Designing a nanobody against a Luteibacter DUF2188 protein

The target is a DUF2188 domain-containing protein from Luteibacter, possibly a single domain of it.

Target sequence: MSTSSRHMRIYVMHPPEPGADWAVRVDASRPQRFRLEREALTYALRQARINNEAGFKVELRVEDDHGHWRAVAL

The binder is a nanobody, numbered sequentially rather than by an antibody scheme.

Starting sequence: QVQLVESGGGLVQAGGSLRLSCAASGFTSSKYDMYWYRQAPGKEREWVAAIGRRGGGSEYADSVKGRFTISRDNAKNTVYLQMNSLKPEDTAVYYCYVLGRREYWGQGTQVTVSA

Predicted structure:
């Protein structure tokens, strides 16, 4: 038996309003907050690599300052 | 002030369906990821579903995937959870959640699924 495809998404979320933090949501988890964009991106990329090594096909999505999502090639 | 109000819970037989609503006020919900969590008696609150802001897509816990559907109606500032093929194991208080400048939780709505 095999789960031939295990997928997850990681979301890097732009602050939704002035004064709010960056956030990263890894699939099912509560968002983790970060003060700086680079901290959020570093965390998200690390989580993507960890989960990819664990057998997931990981999609990293990044929100821009207009609220649009784009997929980022890993 | 931010407020989340859940409704639509109730008693239903196994195999049945319910639709929960989370009415948001004090903020524009379409700008935020919105979440459903649930808590069964004696257990920790667990994530059920999420819907991304501005078309960010939906995610589900493995235990509900294929049975539950999260959606939103931006004109009504409301998020929904359609629950189909309900099982006694789905019995819990269901909470709406958003992360804005801080975490906000609704008061919860009870769902009870009888065998």
């Amino acid at each position: 038996m095999s789960t031939s495809s295990r997928h997850m998404r990681i979301y890097v979320m732009h602050p939704p309003e002035p004064g709010a933090d960056w956030a990263v949501r890894v699939d099912a988890s509560r968002p983790q907050r970060f003060r700086l964009e680079r901290e959020a991106l570093t965390y998200a990329l690390r989580q993507a690599r960890i989960n990819n090594e664990a057998g997931f096909k990981v999609e990293l999505r990044v929100e821009d300052d207009h609220g649009h999502w784009r997929a980022v090639a890993l | 002030q931010v407020q989340l109000v859940e409704s639509g819970g109730g008693l239903v037989q196994a195999g049945g369906s319910l639709r929960l609503s989370c009415a948001a006020s004090g903020f524009t919900s379409s700008k935020y990821d919105m979440y459903w969590y649930r808590q069964a008696p004696g257990k920790e609150r667990e994530w059920v579903a999420a819907i991304g802001r501005r078309g960010g897509g939906s995610e589900y816990a493995d235990s509900v995937k294929g049975r539950f559907t999260i959606s939103r109606d931006n004109a009504k500032n409301t998020v929904y959870l359609q629950m189909n093929s309900l099982k006694p194991e789905d019995t819990a208080v269901y909470y709406c959640y958003v992360l804005g400048r801080r975490e906000y939780w609704g008061q919860g709505t009870q769902v009870t699924v009888s065998a």

The target site spans strands bearing Tyr11, Met13, Arg25, Arg33, Glu63 and Trp69, plus loops bearing Pro16, Glu17, Arg30 and His66. All structures and binding changes here come from a computational model, not from measurement. Each round mutates the working design, the best so far, and is compared with it. Mutated residues always belong to the binder.

1. Tyr32 to Lys and Asp33 to Tyr come together in CDR1. Tyr32 packs on target Pro16 and hydrogen-bonds to Glu17, while Asp33 grazes Met13 and Trp69. The pair is predicted to destabilize the complex and is dropped. With no reliable placement for the variant, neither mutation can be singled out.

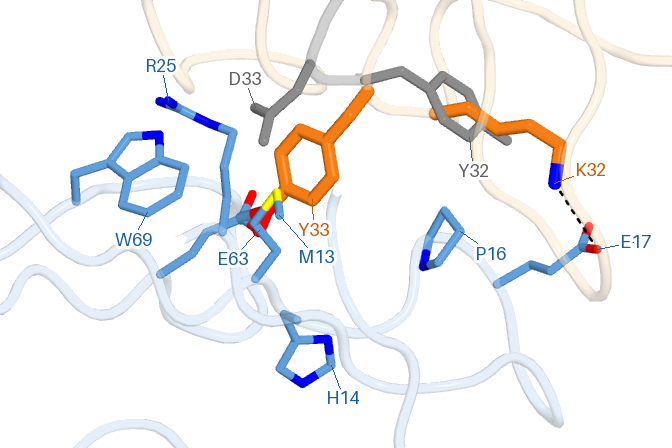
Tyr32 to Lys and Asp33 to Tyr near target Met13, Pro16, Glu17 and Trp69, with old side chains gray, new ones orange and target residues blue. Each close-up shows one of several predicted models, with close polar atoms joined by dashes; the discussion ignores those that don't recur across predictions.

2. Tyr32 to Phe removes the hydroxyl near target Glu17, and Tyr97 to Trp enlarges a CDR3 ring resting on target Pro31. The variant scores level with the working design and is not kept. Both new rings retain their proline contacts, and binder Arg54 gains target His66. The lost Glu17 hydrogen bond seems dispensable.

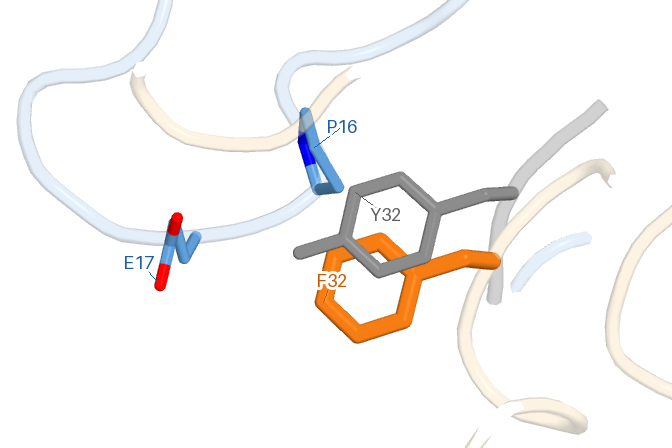
Tyr32 to Phe beside target Pro16 and Glu17.

3. Tyr35 to Lys replaces a CDR1 ring that packs against and hydrogen-bonds to target Arg25. Glu59 to Tyr replaces a CDR2 acid paired with target Arg9 and hydrogen-bonded to Tyr11. This variant is less likely to bind, by the model, and is discarded. Its pose is uncertain, but adding positive charge and removing negative charge near arginines could both hurt.

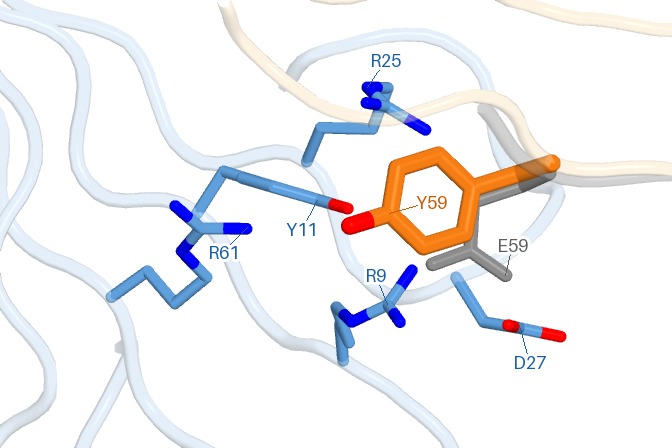
Glu59 to Tyr near target Arg9, Tyr11 and Arg61.

4. Lys31 to Ser shortens a CDR1 residue that only brushes target Pro16. The computed effect is neutral, so Lys stays. Serine is just as peripheral, although binder Tyr32 now packs on target Glu17.

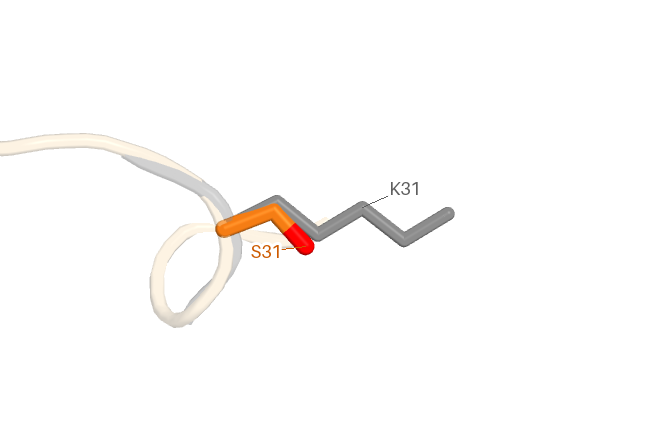
Lys31 to Ser on the binder.

5. Asp33 to Arg reverses a charge at the fringe of target Met13 and Trp69. Predicted binding hardly moves, and Asp remains. The arginine packs on both and forms a salt bridge with target Glu63, but binder Arg53 loses its hydrogen bond to the target's His14 backbone. Gain and loss may cancel.

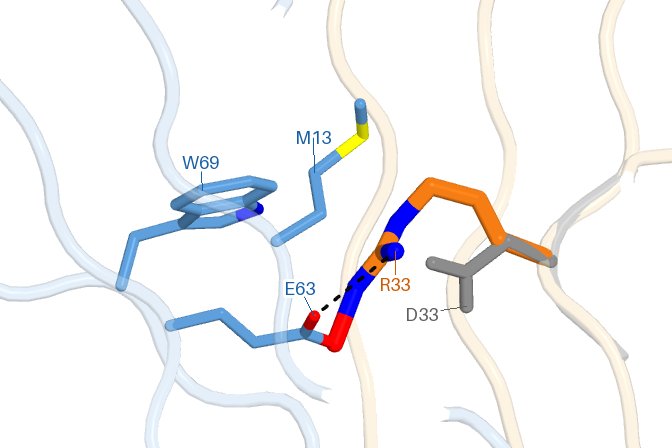
Asp33 to Arg with target Met13, Glu63 and Trp69.

6. Tyr35 to Trp enlarges the ring lying against target Arg25. It scores about the same and is set aside. Tryptophan packs on target Tyr11, Met13 and Trp69 instead, while binder Trp105 loses target Arg30. This looks like an even exchange.

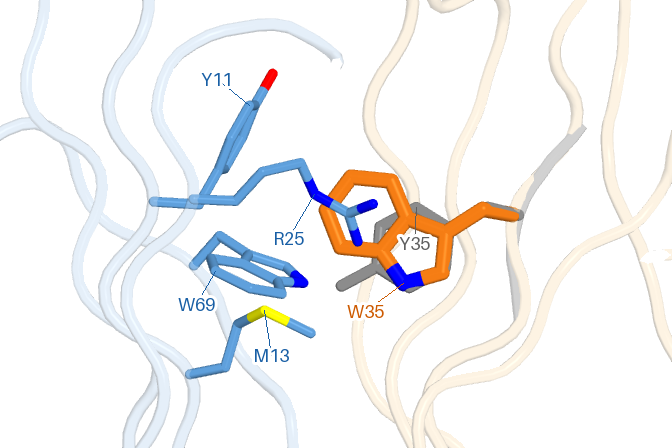
Tyr35 to Trp among target Tyr11, Met13, Arg25 and Trp69.

7. Ala50 to Trp adds bulk in CDR2, where alanine scarcely reaches target Arg25. The model finds binding no more or less likely, so Ala stays. The new ring packs on target Tyr11, Arg25 and Trp69, and the contacts do not explain why this brings no benefit.

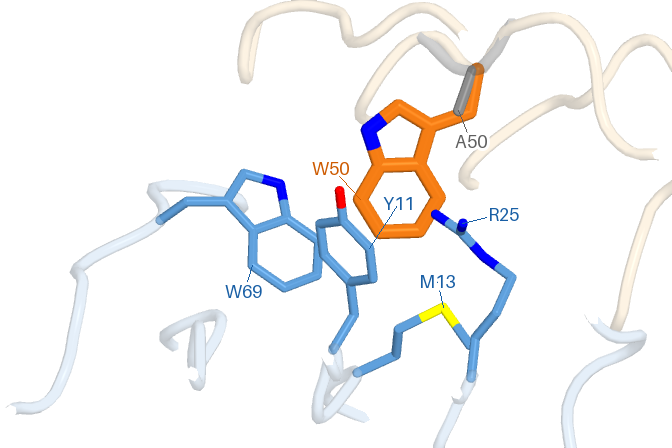
Ala50 to Trp facing target Tyr11, Arg25 and Trp69.

8. Arg54 to Tyr and Gly56 to Tyr put two rings into CDR2, where Arg54 rests on target Gly67 and Gly56 skims Trp69. The combination is computed to be unfavorable and is dropped. No dependable pose emerges, so crowding of the loop is only a guess.

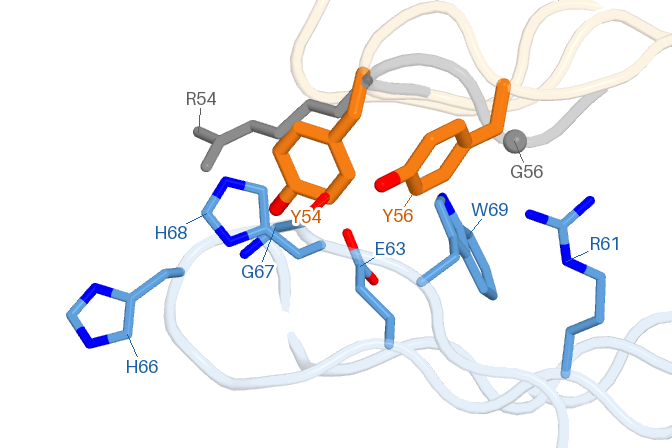
Arg54 to Tyr and Gly56 to Tyr near target His66, Gly67, His68 and Trp69.

9. Arg54 to Gly removes the side chain touching target Gly67, and Arg102 to Pro alters a CDR3 residue just within reach of target Arg33. The variant scores below the working design, has no trustworthy pose and is discarded. Proline may distort CDR3, though this round cannot separate the mutations.

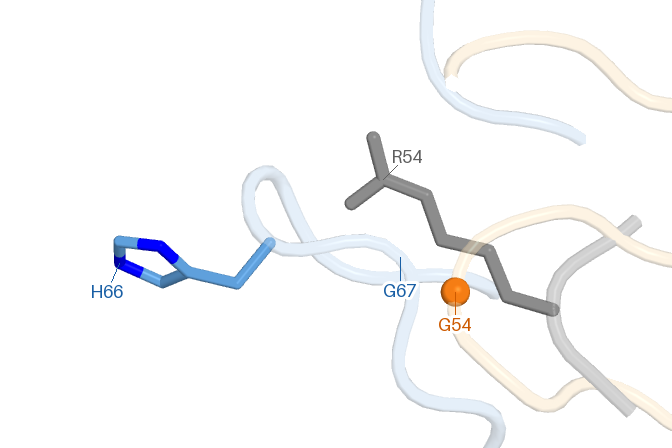
Arg54 to Gly beside target His66 and Gly67.

10. Tyr32 to Leu removes both the ring on target Pro16 and the hydrogen bond to Glu17. Predicted stability is essentially unchanged, and Tyr is retained. Leucine still packs on Pro16, suggesting, with round 2, that a nonpolar surface suffices here.

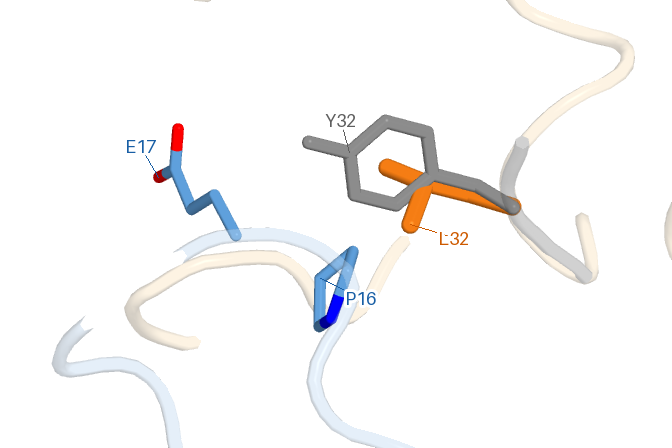
Tyr32 to Leu with target Pro16 and Glu17.

11. Gly55 to Trp changes a CDR2 position with no lasting target contact. The mutation is computed to be neutral and is not adopted. Even this large ring only grazes target Trp69, so it probably lies too far out to matter.

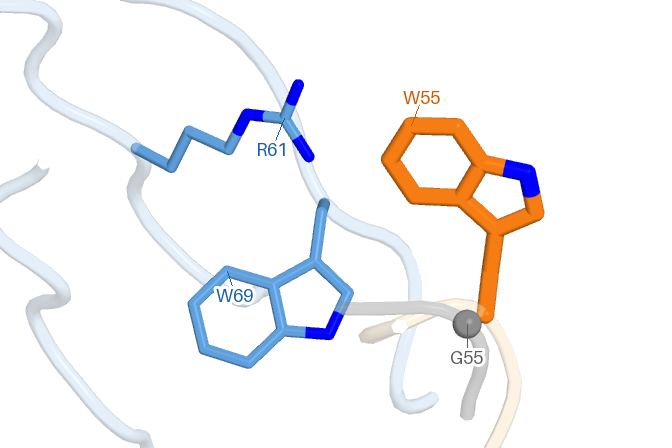
Gly55 to Trp near target Arg61 and Trp69.

12. Ser29 to Val alters a CDR1 residue that has no regular partner on the target. The two designs score alike, and Ser stays. Valine also remains clear of the target, while binder Arg53 merely shifts its hydrogen bond from the target backbone at His14 to Pro16.

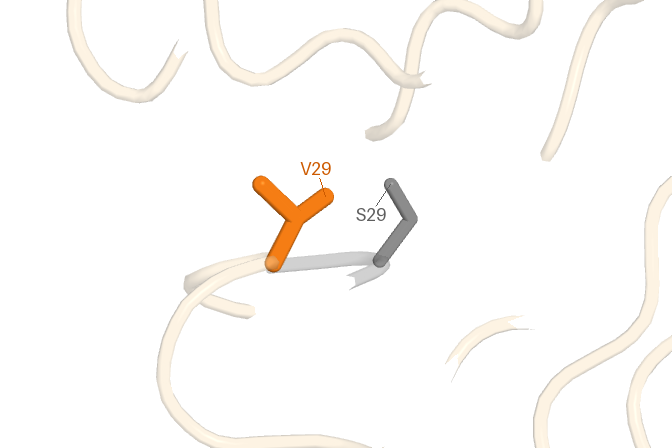
Ser29 to Val on the binder.

13. Gly52 to Phe adds a ring in CDR2 where glycine makes no consistent contact. The variant is far more likely to bind, by the model, and becomes the working design. Phenylalanine packs on target Trp69, and binder Arg53 gains His66 and Gly67. The ring plausibly covers exposed tryptophan surface and seats the loop against the target.

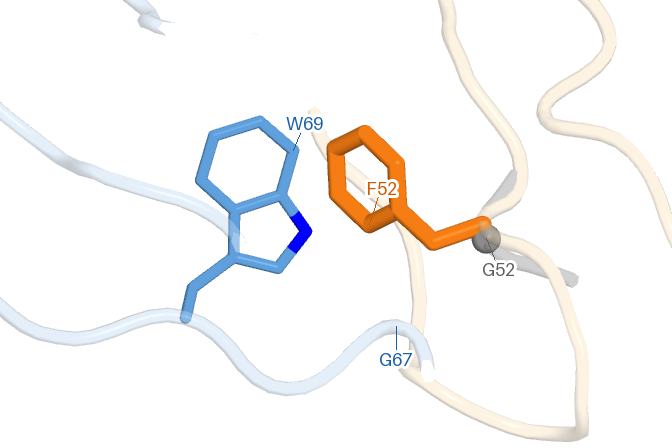
Gly52 to Phe beside target Gly67 and Trp69.

14. Glu59 to Asp shortens an acid that, in the working design, packs on and hydrogen-bonds to target Tyr11 and pairs with Arg61. It is predicted to stabilize the complex and is carried forward. Aspartate only lightly touches those two residues, so the contacts do not account for the gain.

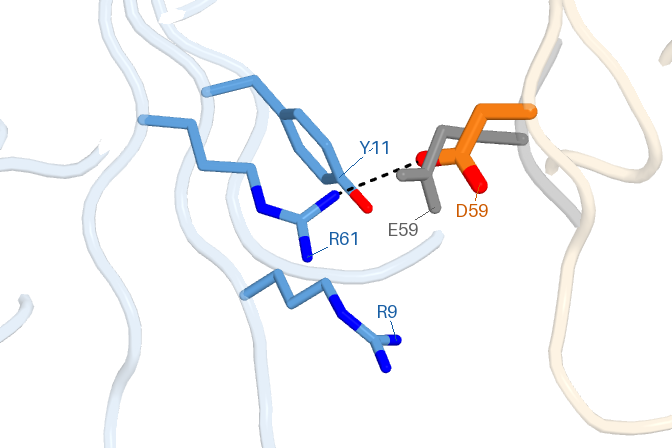
Glu59 to Asp near target Arg9, Tyr11 and Arg61.

15. Phe52 to Leu puts an aliphatic side chain in place of the ring on target Trp69. The variant scores far below the working design, so Phe stays. Leucine still touches Trp69 and binder Asp59 gains a salt bridge to target Arg9, but binder Arg53 loses His66 and Trp105 loses Arg30. The ring's size and flat shape apparently matter beyond hydrophobicity alone.

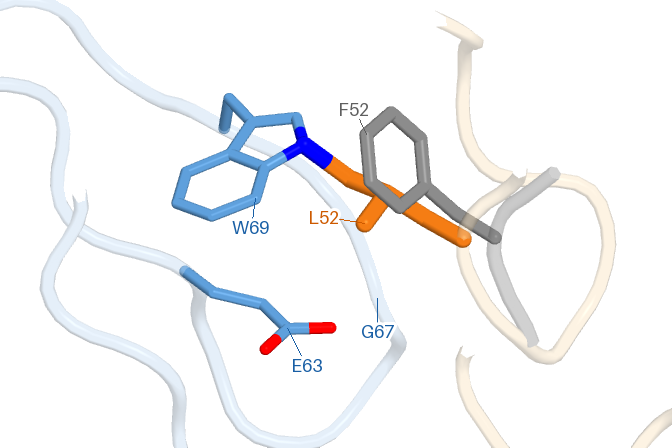
Phe52 to Leu with target Glu63, Gly67 and Trp69.

16. Leu99 to Glu and Arg101 to Gly both change CDR3. Leu99 packs on target Arg33. Arg101 forms a salt bridge with target Glu17, touches Gly19 and hydrogen-bonds to the Pro18 backbone and, through its own backbone, to Arg33. The pair is computed to be strongly unfavorable and is dropped. Glu99 pairs with target Arg33 and packs on Ala23, but Gly101 keeps only glancing contacts. Binder Tyr37 also loses target Ser29 and Arg30, and Arg53 loses Pro16. One new salt bridge seems insufficient compensation, though either mutation could be responsible.

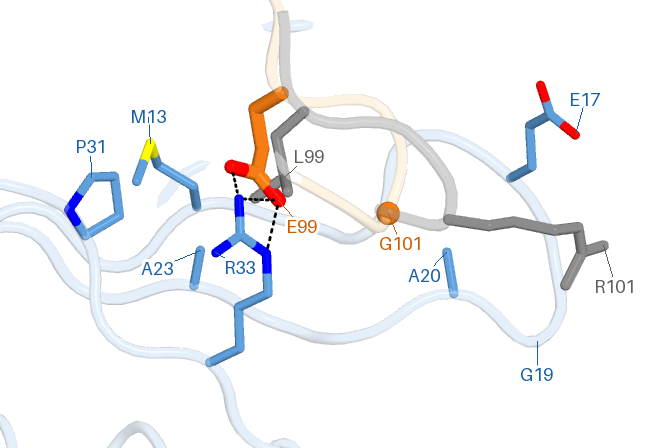
Leu99 to Glu and Arg101 to Gly near target Glu17, Gly19, Ala23 and Arg33.

17. Arg54 to Gly removes a side chain now resting on target His66, and Glu103 to Asp shortens a CDR3 acid paired with target Arg30. The variant scores above the working design and replaces it. The Gly54 backbone hydrogen-bonds to target His68, Asp103 pairs with Arg33, and binder Leu99 gains Met13 and Ala23. Against this, binder Arg53 loses His66 and Arg45 approaches the like-charged target Arg30. Both loops may settle more closely, but the credit is shared. Gly54 also appeared in round 9, with a different partner mutation and background.

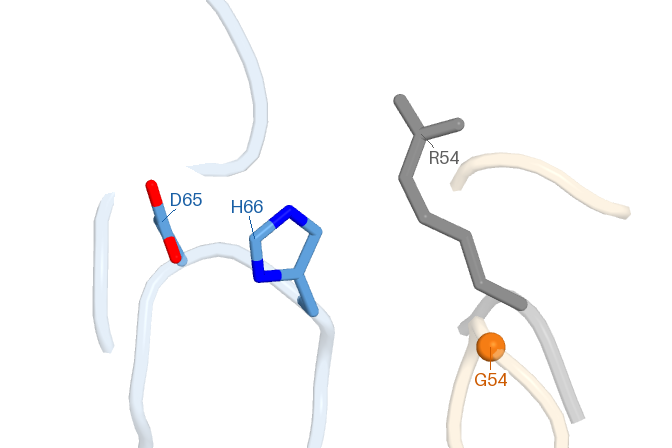
Arg54 to Gly beside target Asp65 and His66.

The best design overall combines Gly52 to Phe, Arg54 to Gly, Glu59 to Asp and Glu103 to Asp. Its interface is confidently modelled, and it is predicted to be far more likely to bind than the start.

Final sequence: QVQLVESGGGLVQAGGSLRLSCAASGFTSSKYDMYWYRQAPGKEREWVAAIFRGGGGSDYADSVKGRFTISRDNAKNTVYLQMNSLKPEDTAVYYCYVLGRRDYWGQGTQVTVSA

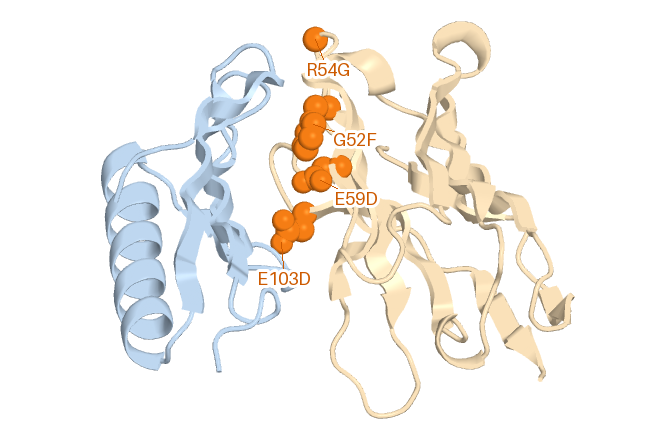
The final complex, with the target pale blue, the binder pale orange and side chains that differ from the start as orange spheres.

For this target, the predictions most clearly favor an aromatic ring at binder position 52 against target Trp69, where Phe far outperforms Gly and Leu. They favor a short acid at 59 near target Tyr11 and, as a pair, Gly54 by target His68 with Asp103 by target Arg33.

The modelled interface also rests on binder Arg53 pairing with target Glu63, Arg101 pairing with Glu17, and nonpolar Leu99 over Met13, Ala23 and Arg33, although none was varied alone. Framework Tyr37 and Trp105 pack on target Arg30, and Trp47 on Arg25 and Ala28. Position 32 accepts Tyr or other nonpolar residues against target Pro16, and positions 35 and 97 accept Tyr or Trp.

The predictions argue against losing the ring at 52 or changing Leu99 and Arg101 together. Lysine at 32 or 35, tyrosine at 33, 54, 56 or 59, and proline at 102 deserve caution, though each appeared only in an unfavorable pair. Extra bulk at 50 or 55 brings no computed gain, so the placement of a ring seems to matter more than simply adding contact.